# Editing a minibinder against a UspA domain-containing protein

The target is a UspA domain-containing protein from Actinomycetes.

Target sequence: MSVAVVHNSSDEGRKALGSALQQARATGTDLVVLHAYSGSPDPSSEAKEADAVEESIRASLSALGESEATWTLAAAQPDPDATTTLLALIEKSGAELLVVGSRHRSAVGKFLMGQSIQRLLLETPVPVLLVKS

Starting binder sequence: MTEKQAYRKFIRIFRKYSSDENIDPADIVVESIYIEEGDEPRVLVDHEYDGGPYALFWKEEAPHQ

Modelled complex:
């Protein structure tokens, strides 16, 4: 069992990571950070991106005062796109909750967020906690 | 699905992912409940807890006889 959070280096992404960590601790479950790579097929570029993402996660946790947190990275190249890959990663992780940062404060379902996050919400098989900025 | 049913499910989900199963629902400020009806109703609950604004989204499974 795990709590999954979508990696994002923005302020709302940092807040989402913090919330996901709290939820994972509360339920005694693993924290999995999800990332869809930029799409470069070159393995050395992927390795560099993975390192940068991990460094970004560690920086965010440090800023939150949570440098000791336990987490894992689950990441893959888009296949065929970022949202489809994130959905596959959610299933592989066995997550029962998805956490996503959101810039929008109003939650009228018809215009809640951008097209990519809307697809993620509609297609993910688990509840989604939106952490607002 | 009614707003009352949506609220009860929201509280159930919220308690599952909190550290305290005895959380008092009064400590959760529910700002709105949006229900989009259909074969698989979609529910969005804007709320505030512990100083932060959140929204919880889920889909109800279609009844299958």
């Amino acid at each position: 069992m795990s709590v999954a959070v979508v990696h994002n280096s923005s302020d709302e992404g940092r807040k989402a990571l913090g919330s996901a960590l709290q939820q994972a601790r509360a339920t005694g479950t693993d924290l999995v950070v999800l990332h869809a790579y930029s799409g470069s097929p070159d393995p050395s570029s992927e390795a560099k991106e993975a390192d940068a993402v991990e460094e970004s996660i560690r920086a965010s946790l440090s800023a939150l005062g949570e440098s000791e947190a336990t987490w894992t990275l689950a990441a893959a190249q888009p296949d065929p796109d970022a949202t489809t890959t994130l959905l596959a990663l959610i299933e592989k992780s066995g997550a029962e909750l998805l956490v996503v940062g959101s810039r929008h404060r109003s939650a009228v379902g018809k215009f809640l967020m951008g097209q990519s996050i809307q697809r993620l919400l509609l297609e993910t098989p688990v509840p989604v906690l939106l952490v607002k900025s | 699905m009614t707003e009352k049913q949506a609220y009860r499910k929201f509280i159930r989900i919220f308690r599952k992912y909190s550290s305290d199963e005895n959380i008092d629902p009064a400590d959760i400020v529910v700002e709105s409940i949006y229900i989009e009806e259909g074969d698989e109703p979609r529910v969005l609950v804007d709320h505030e807890y512990d100083g932060g604004p959140y929204a919880l989204f889920w889909k109800e499974e279609a009844p299958h006889q």

All structures and binding effects here come from computational prediction, with nothing measured at the bench.

## Trial 1: P53S

Binder P53, on the third strand, pairs its backbone with target K132 and rests against that residue. As for P53S, the binder is predicted to end up binding far worse, so the starting design remains the parent. Serine keeps both interactions, and binder L44, D46 and F57 even pick up contacts, so the contacts don't explain the drop. Losing proline's backbone restraint is one possible cause.

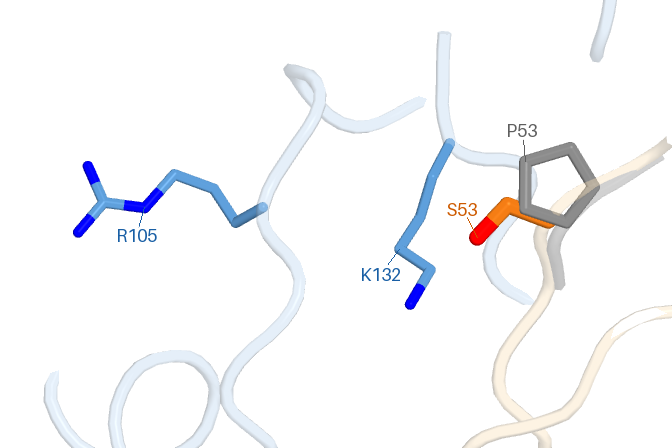
P53S near target R105 and K132, with the old side chain gray, the new one orange and target residues blue. In every panel, a dashed line is a polar contact in that particular model; a bond that most other predictions lack is treated as absent in the text.

## Trial 2: R42Y

On the binder's second strand, R42 lies against target L122. Honestly, the R42Y mutant looks like an improvement in predicted binding, and it becomes the parent. Tyrosine still covers L122, and binder F57 now reaches that leucine too. An aromatic ring probably makes a better neighbour for this greasy side chain than a flexible, charged arginine does.

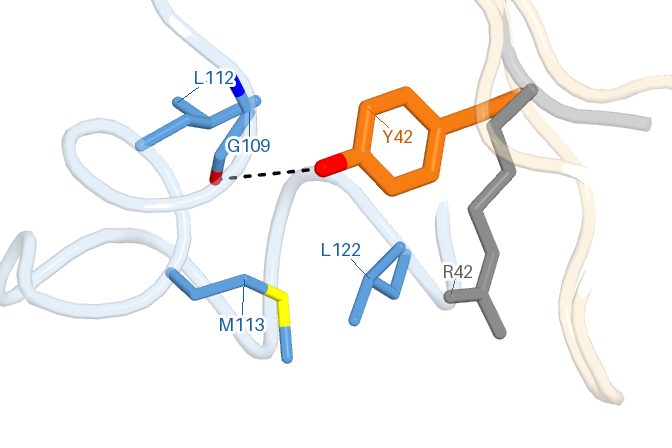
R42Y with target G109, L112, M113 and L122.

## Trial 3: Y54R

Binder Y54, in the third strand, sits on target L129 and V131. Y54R leaves the binder's predicted hold far looser than the parent's, and the edit is dropped. The variant cannot be placed reliably on the target, so its contacts are unknown. The likely trouble is a charge where a ring used to cover hydrophobic side chains.

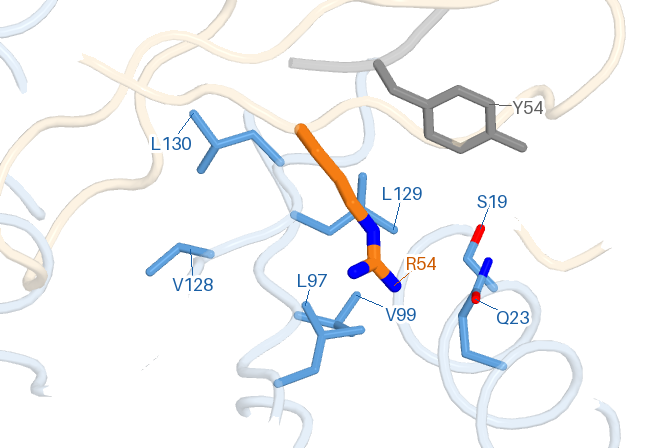
Y54R laid onto the parent's pose, with nearby target residues including L97, V128, L129 and L130.

## Trial 4: Y34F

Y34, on the binder's first strand, leans on target G109, and this edit removes only its hydroxyl. With Y34F, the binder ends up with far worse computed binding, so tyrosine stays. No trustworthy bound arrangement emerges. A polar group may be useful beside this target loop, though the parent shows no hydrogen bond from Y34 to the target to back that up.

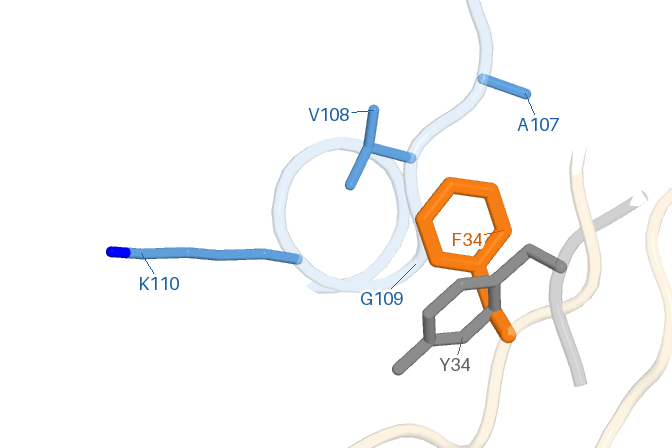
Y34F beside target A107, V108, G109 and K110.

## Trial 5: L44A

Binder L44 reaches from the second strand to target A107 and L112. The L44A mutant looks like a wash in the prediction and is not carried forward. Alanine meets target V108 instead, while binder D46 gains a hydrogen bond to the V108 backbone. These new contacts may make up for the lost bulk.

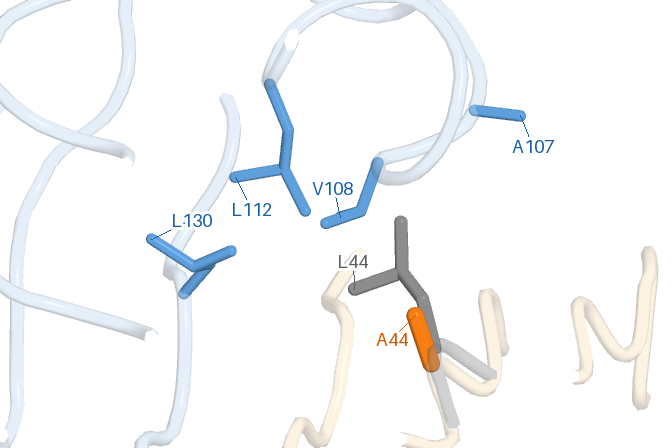
L44A among target A107, V108, L112 and L130.

## Trial 6: F57R

Binder F57, on the third strand, nestles among target L121, L122 and V128 and pairs its backbone with V128. F57R leaves the modelled grip much weaker than the parent's, and phenylalanine is retained. The binder no longer has a dependable position on the target. Burying a charge among those nonpolar side chains would be costly, which is the probable reason.

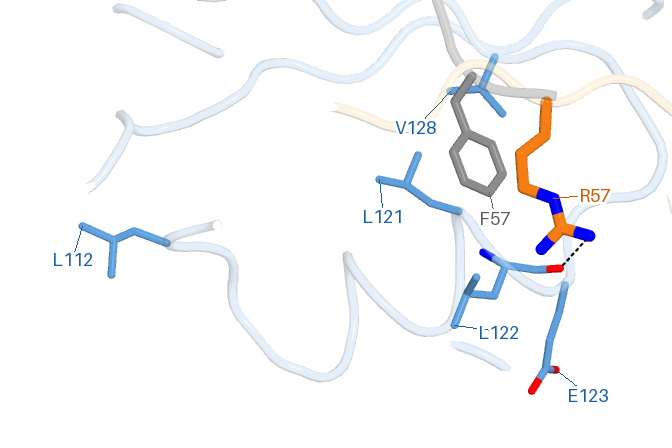
F57R with target L112, L121, L122, E123 and V128.

## Trial 7: S19G

The binder's S19, in the loop after the first helix, hydrogen-bonds to the backbone of target A26. As for S19G, the binder is predicted to bind better, making S19G/R42Y the parent. Glycine gives up that bond and only grazes target A26 and T27, so the contacts offer no obvious explanation. Perhaps glycine's wider range of backbone angles lets the end of the helix settle more comfortably.

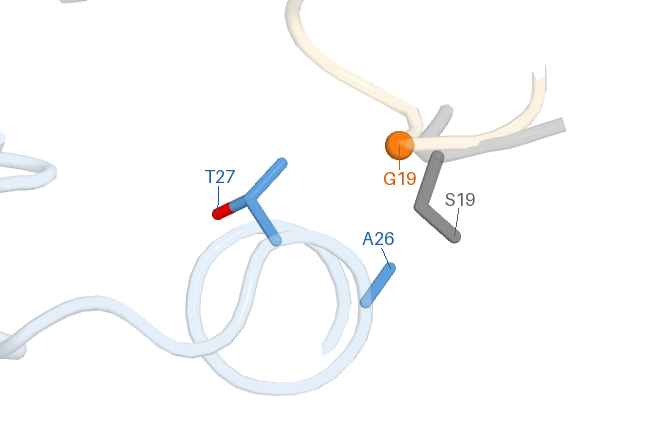
S19G next to target A26 and T27.

## Trial 8: P53S

P53S now goes into the S19G/R42Y parent, where binder P53 still lies against target K132 and pairs with its backbone. Honestly, this time the mutant looks like an improvement in computed binding, and it becomes the parent. Serine makes the same contacts as proline, so they cannot account for the reversal from trial 1. A more flexible strand may pay off only with a better seated interface, but the roles of R42Y and S19G in that switch cannot be separated.

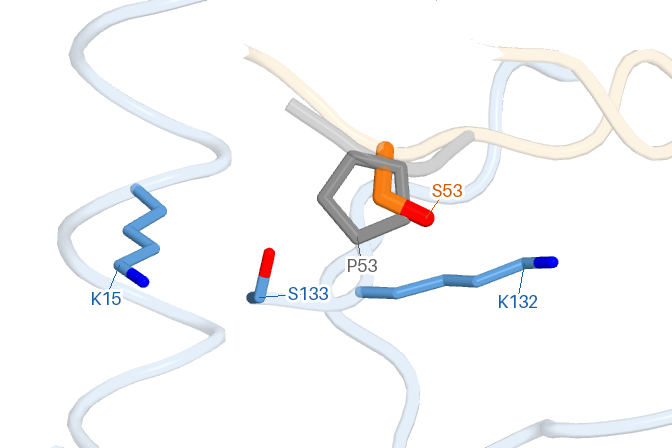
P53S with target K15, K132 and S133.

## Trial 9: S18N

S18 ends the binder's first helix and brushes target Q23, A26 and T27. S18N leaves the expected hold looser than the parent's, so serine stays. Asparagine skims only Q23 and A26, and binder K59 loses a hydrogen bond to the backbone of target T124. The short amide may fit awkwardly and nudge the binder, though that is a tentative reading.

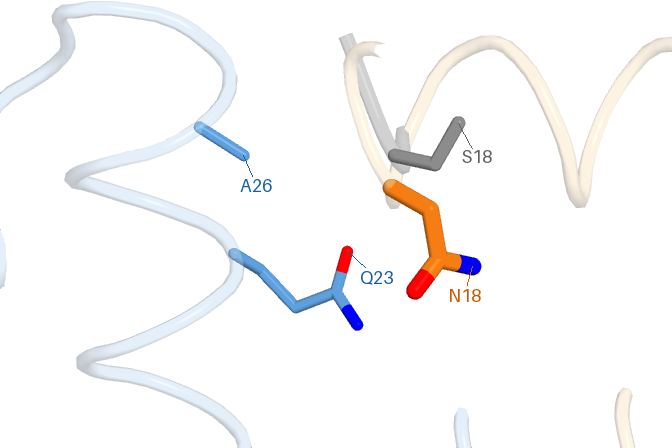
S18N near target Q23 and A26.

## Trial 10: E61P

Binder E61 lies in the loop after the third strand and has no lasting contact with the target. With E61P, the binder is predicted to bind about as well as before, and the parent is unchanged. Proline makes no steady contact either. Presumably neither charge nor flexibility counts for much this far out.

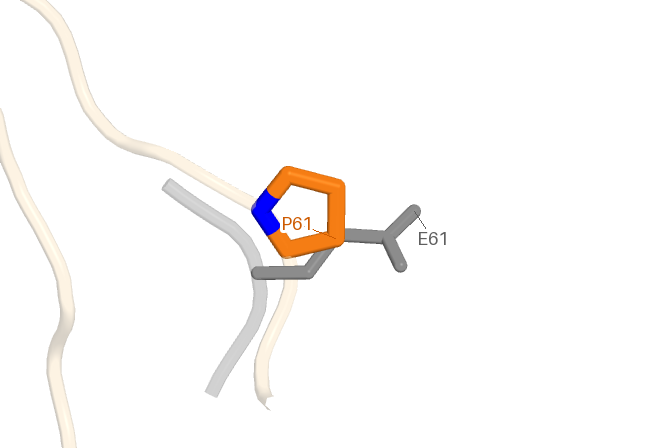
E61P, with no target residue close enough to draw.

## Trial 11: S18K

This edit puts lysine at binder S18, which lightly touches target Q23, A26 and T27. The S18K mutant looks like a wash for modelled affinity and is set aside. Lysine makes fuller contact with Q23, to no evident benefit. Size alone therefore seems unlikely to explain the asparagine result, and a long, flexible chain may simply adapt better to this edge.

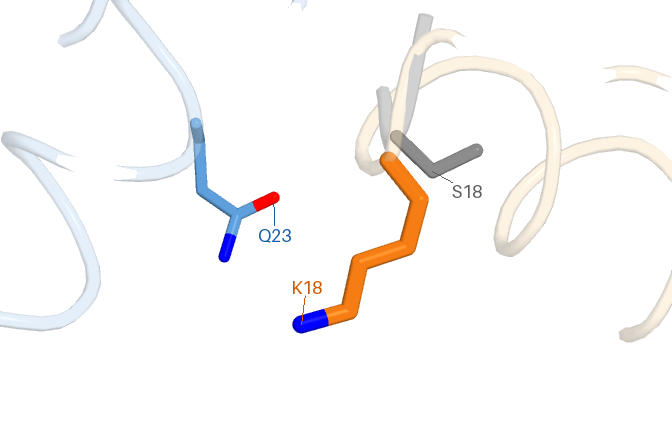
S18K beside target Q23.

## Trial 12: K16L

K16, on the binder's first helix, forms a salt bridge with target E96. K16L leaves the predicted hold about as it was, and the parent keeps lysine. Leucine loses the bridge and makes only glancing contact with target T27. Salt bridges near solvent often contribute little because water competes for both charges, and that may apply here.

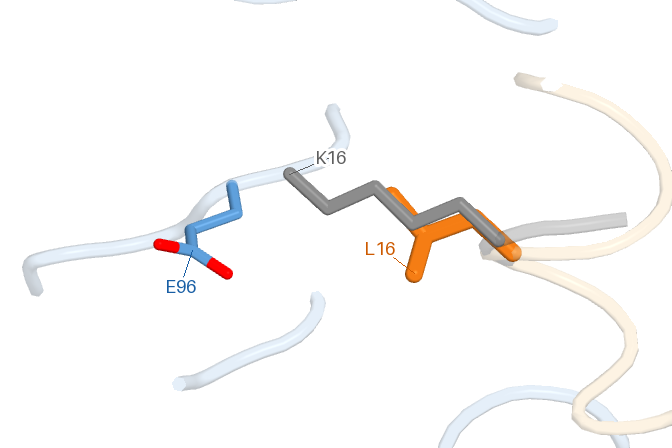
K16L near target E96.

## Trial 13: Y54F

This edit takes the hydroxyl off binder Y54, the residue covering target L129 and V131. As for Y54F, computed binding ends up about level with the parent's, and the edit is not kept. Phenylalanine holds both contacts, and binder L44 gains one with target A107. The ring appears to do the work here, with little help from the hydroxyl.

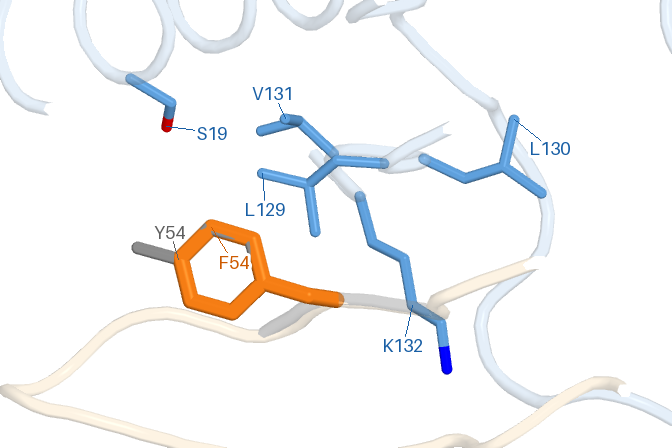
Y54F with target S19, L129, L130, V131 and K132.

## Trial 14: K16N

Binder K16, the salt-bridge partner of target E96, now becomes a shorter, neutral amide. Honestly, the K16N mutant looks like another wash in the prediction, so the parent stands. Asparagine drops the bridge and just brushes target T27. With both a greasy and a polar replacement tolerated, the charge pair seems dispensable.

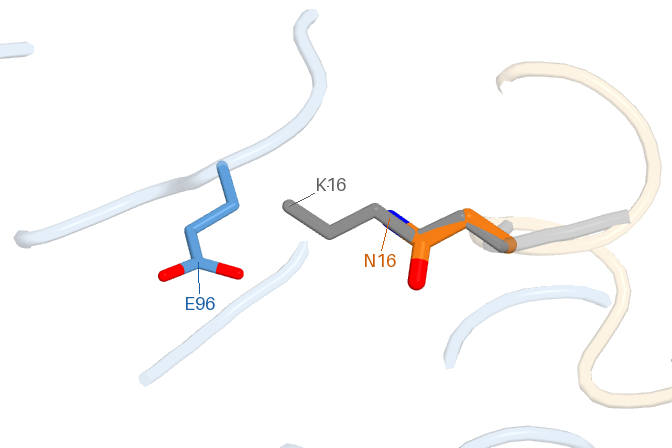
K16N near target E96.

## Trial 15: Y54R

Arginine again replaces binder Y54 over target L129 and V131, now in the S19G/R42Y/P53S parent. Y54R leaves the modelled hold far looser and is discarded. Arginine still reaches L129 but loses V131, and the bond from binder K59 to the target T124 backbone disappears. Taken with trials 3 and 13, this suggests the patch needs a broad, uncharged surface.

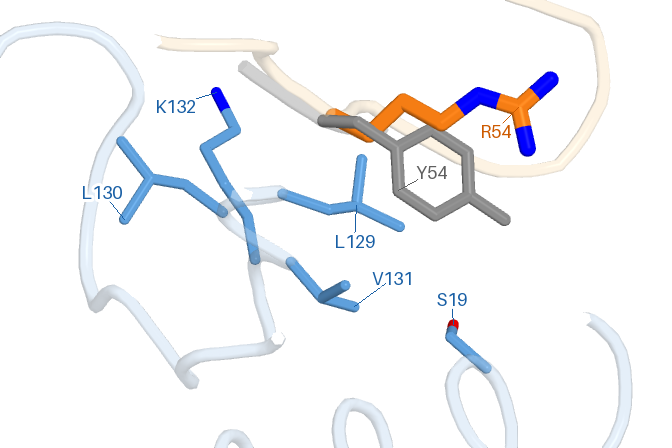
Y54R with target S19, L129, L130, V131 and K132.

## Trial 16: A55K

Binder A55, midway along the third strand, pairs its backbone with target L130 and tucks against that residue. With A55K, the binder is expected to bind far worse, so alanine stays. The binder shifts, and lysine lies against target H104 instead of pairing with L130. Binder K59 also loses its bond to target T124. There is probably too little room for a long, charged side chain while the strands stay paired.

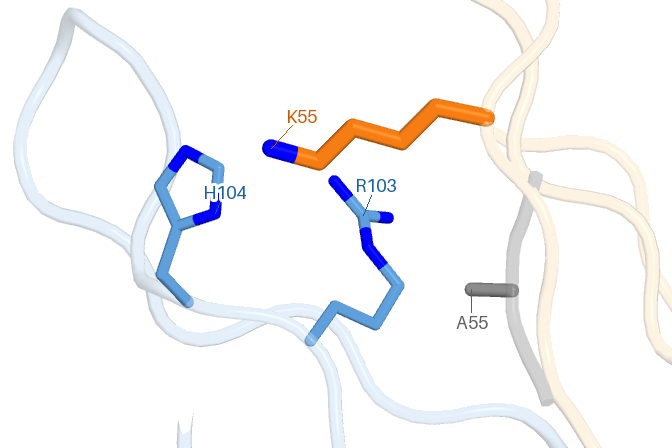
A55K near target R103 and H104, with the parent laid onto the new pose.

## Trial 17: Y34E

In this parent, binder Y34 only skims target A107 and K110. The Y34E mutant looks like a wash in predicted binding and is not adopted. Glutamate hydrogen-bonds to the backbone of target G109, perhaps offsetting the loss of the bond between binder K59 and target T124. A preference for polar groups would fit both this result and Y34F, but the two edits have different parents, which clouds the comparison.

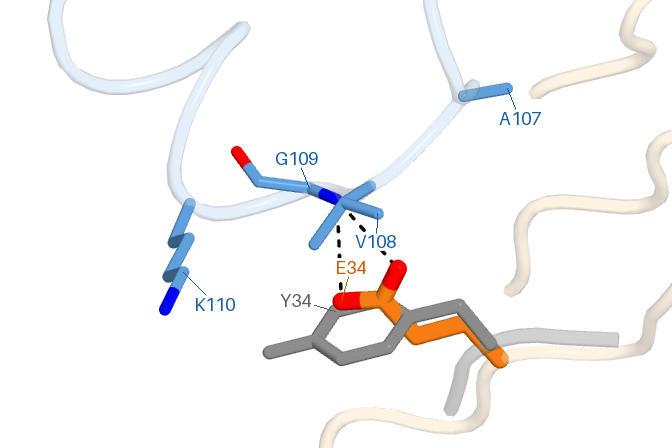
Y34E beside target A107, V108, G109 and K110.

## Trial 18: H47Y

H47, on the binder's second strand, only just reaches target L129. H47Y leaves the computed hold much as it was, and the parent is retained. Tyrosine sits more fully against L129. Binder Y54 and L56 already contact that leucine, so further coverage may add little.

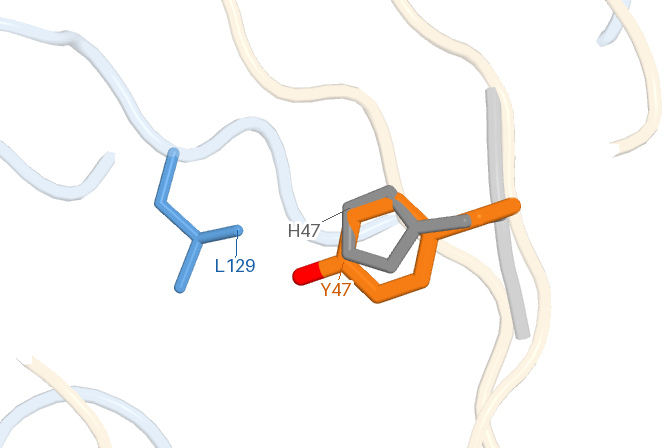
H47Y next to target L129.

## The best design and what this target wants

The best design overall is S19G/R42Y/P53S from trial 8, predicted to bind far better than the start, with a confidently modelled interface.

Final binder sequence: MTEKQAYRKFIRIFRKYSGDENIDPADIVVESIYIEEGDEPYVLVDHEYDGGSYALFWKEEAPHQ

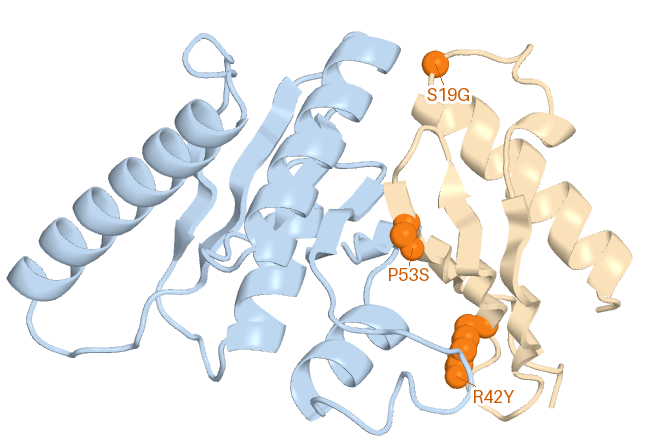
The whole final complex, with the target pale blue, the binder pale orange and the side chains that differ from the start as orange spheres.

The predictions favor a binder strand running alongside the target's last strand, with binder S53, A55 and F57 making backbone hydrogen bonds to target K132, L130 and V128, respectively. On the binder, they favor a small side chain at 55, tyrosine or phenylalanine at 54 over target L129 and V131, and a hydrophobic ring at 57 against target L121, L122 and V128. Tyrosine at binder 42 suits target L122 better than arginine does. Binder I13, Y17, L56, W58 and K59 also line the interface, but their preferences are untested.

Around that core, the predictions favor glycine at binder 19, and serine at 53 only in the design already carrying S19G/R42Y. Binder positions 16, 44, 47 and 61 tolerate the replacements tried, so an added contact or a broken salt bridge need not change predicted binding. The clearest thing to avoid is a long, positively charged side chain at binder 54, 55 or 57. Phenylalanine at 34 and, less severely, asparagine at 18 are also disfavored, each on the evidence of a single parent.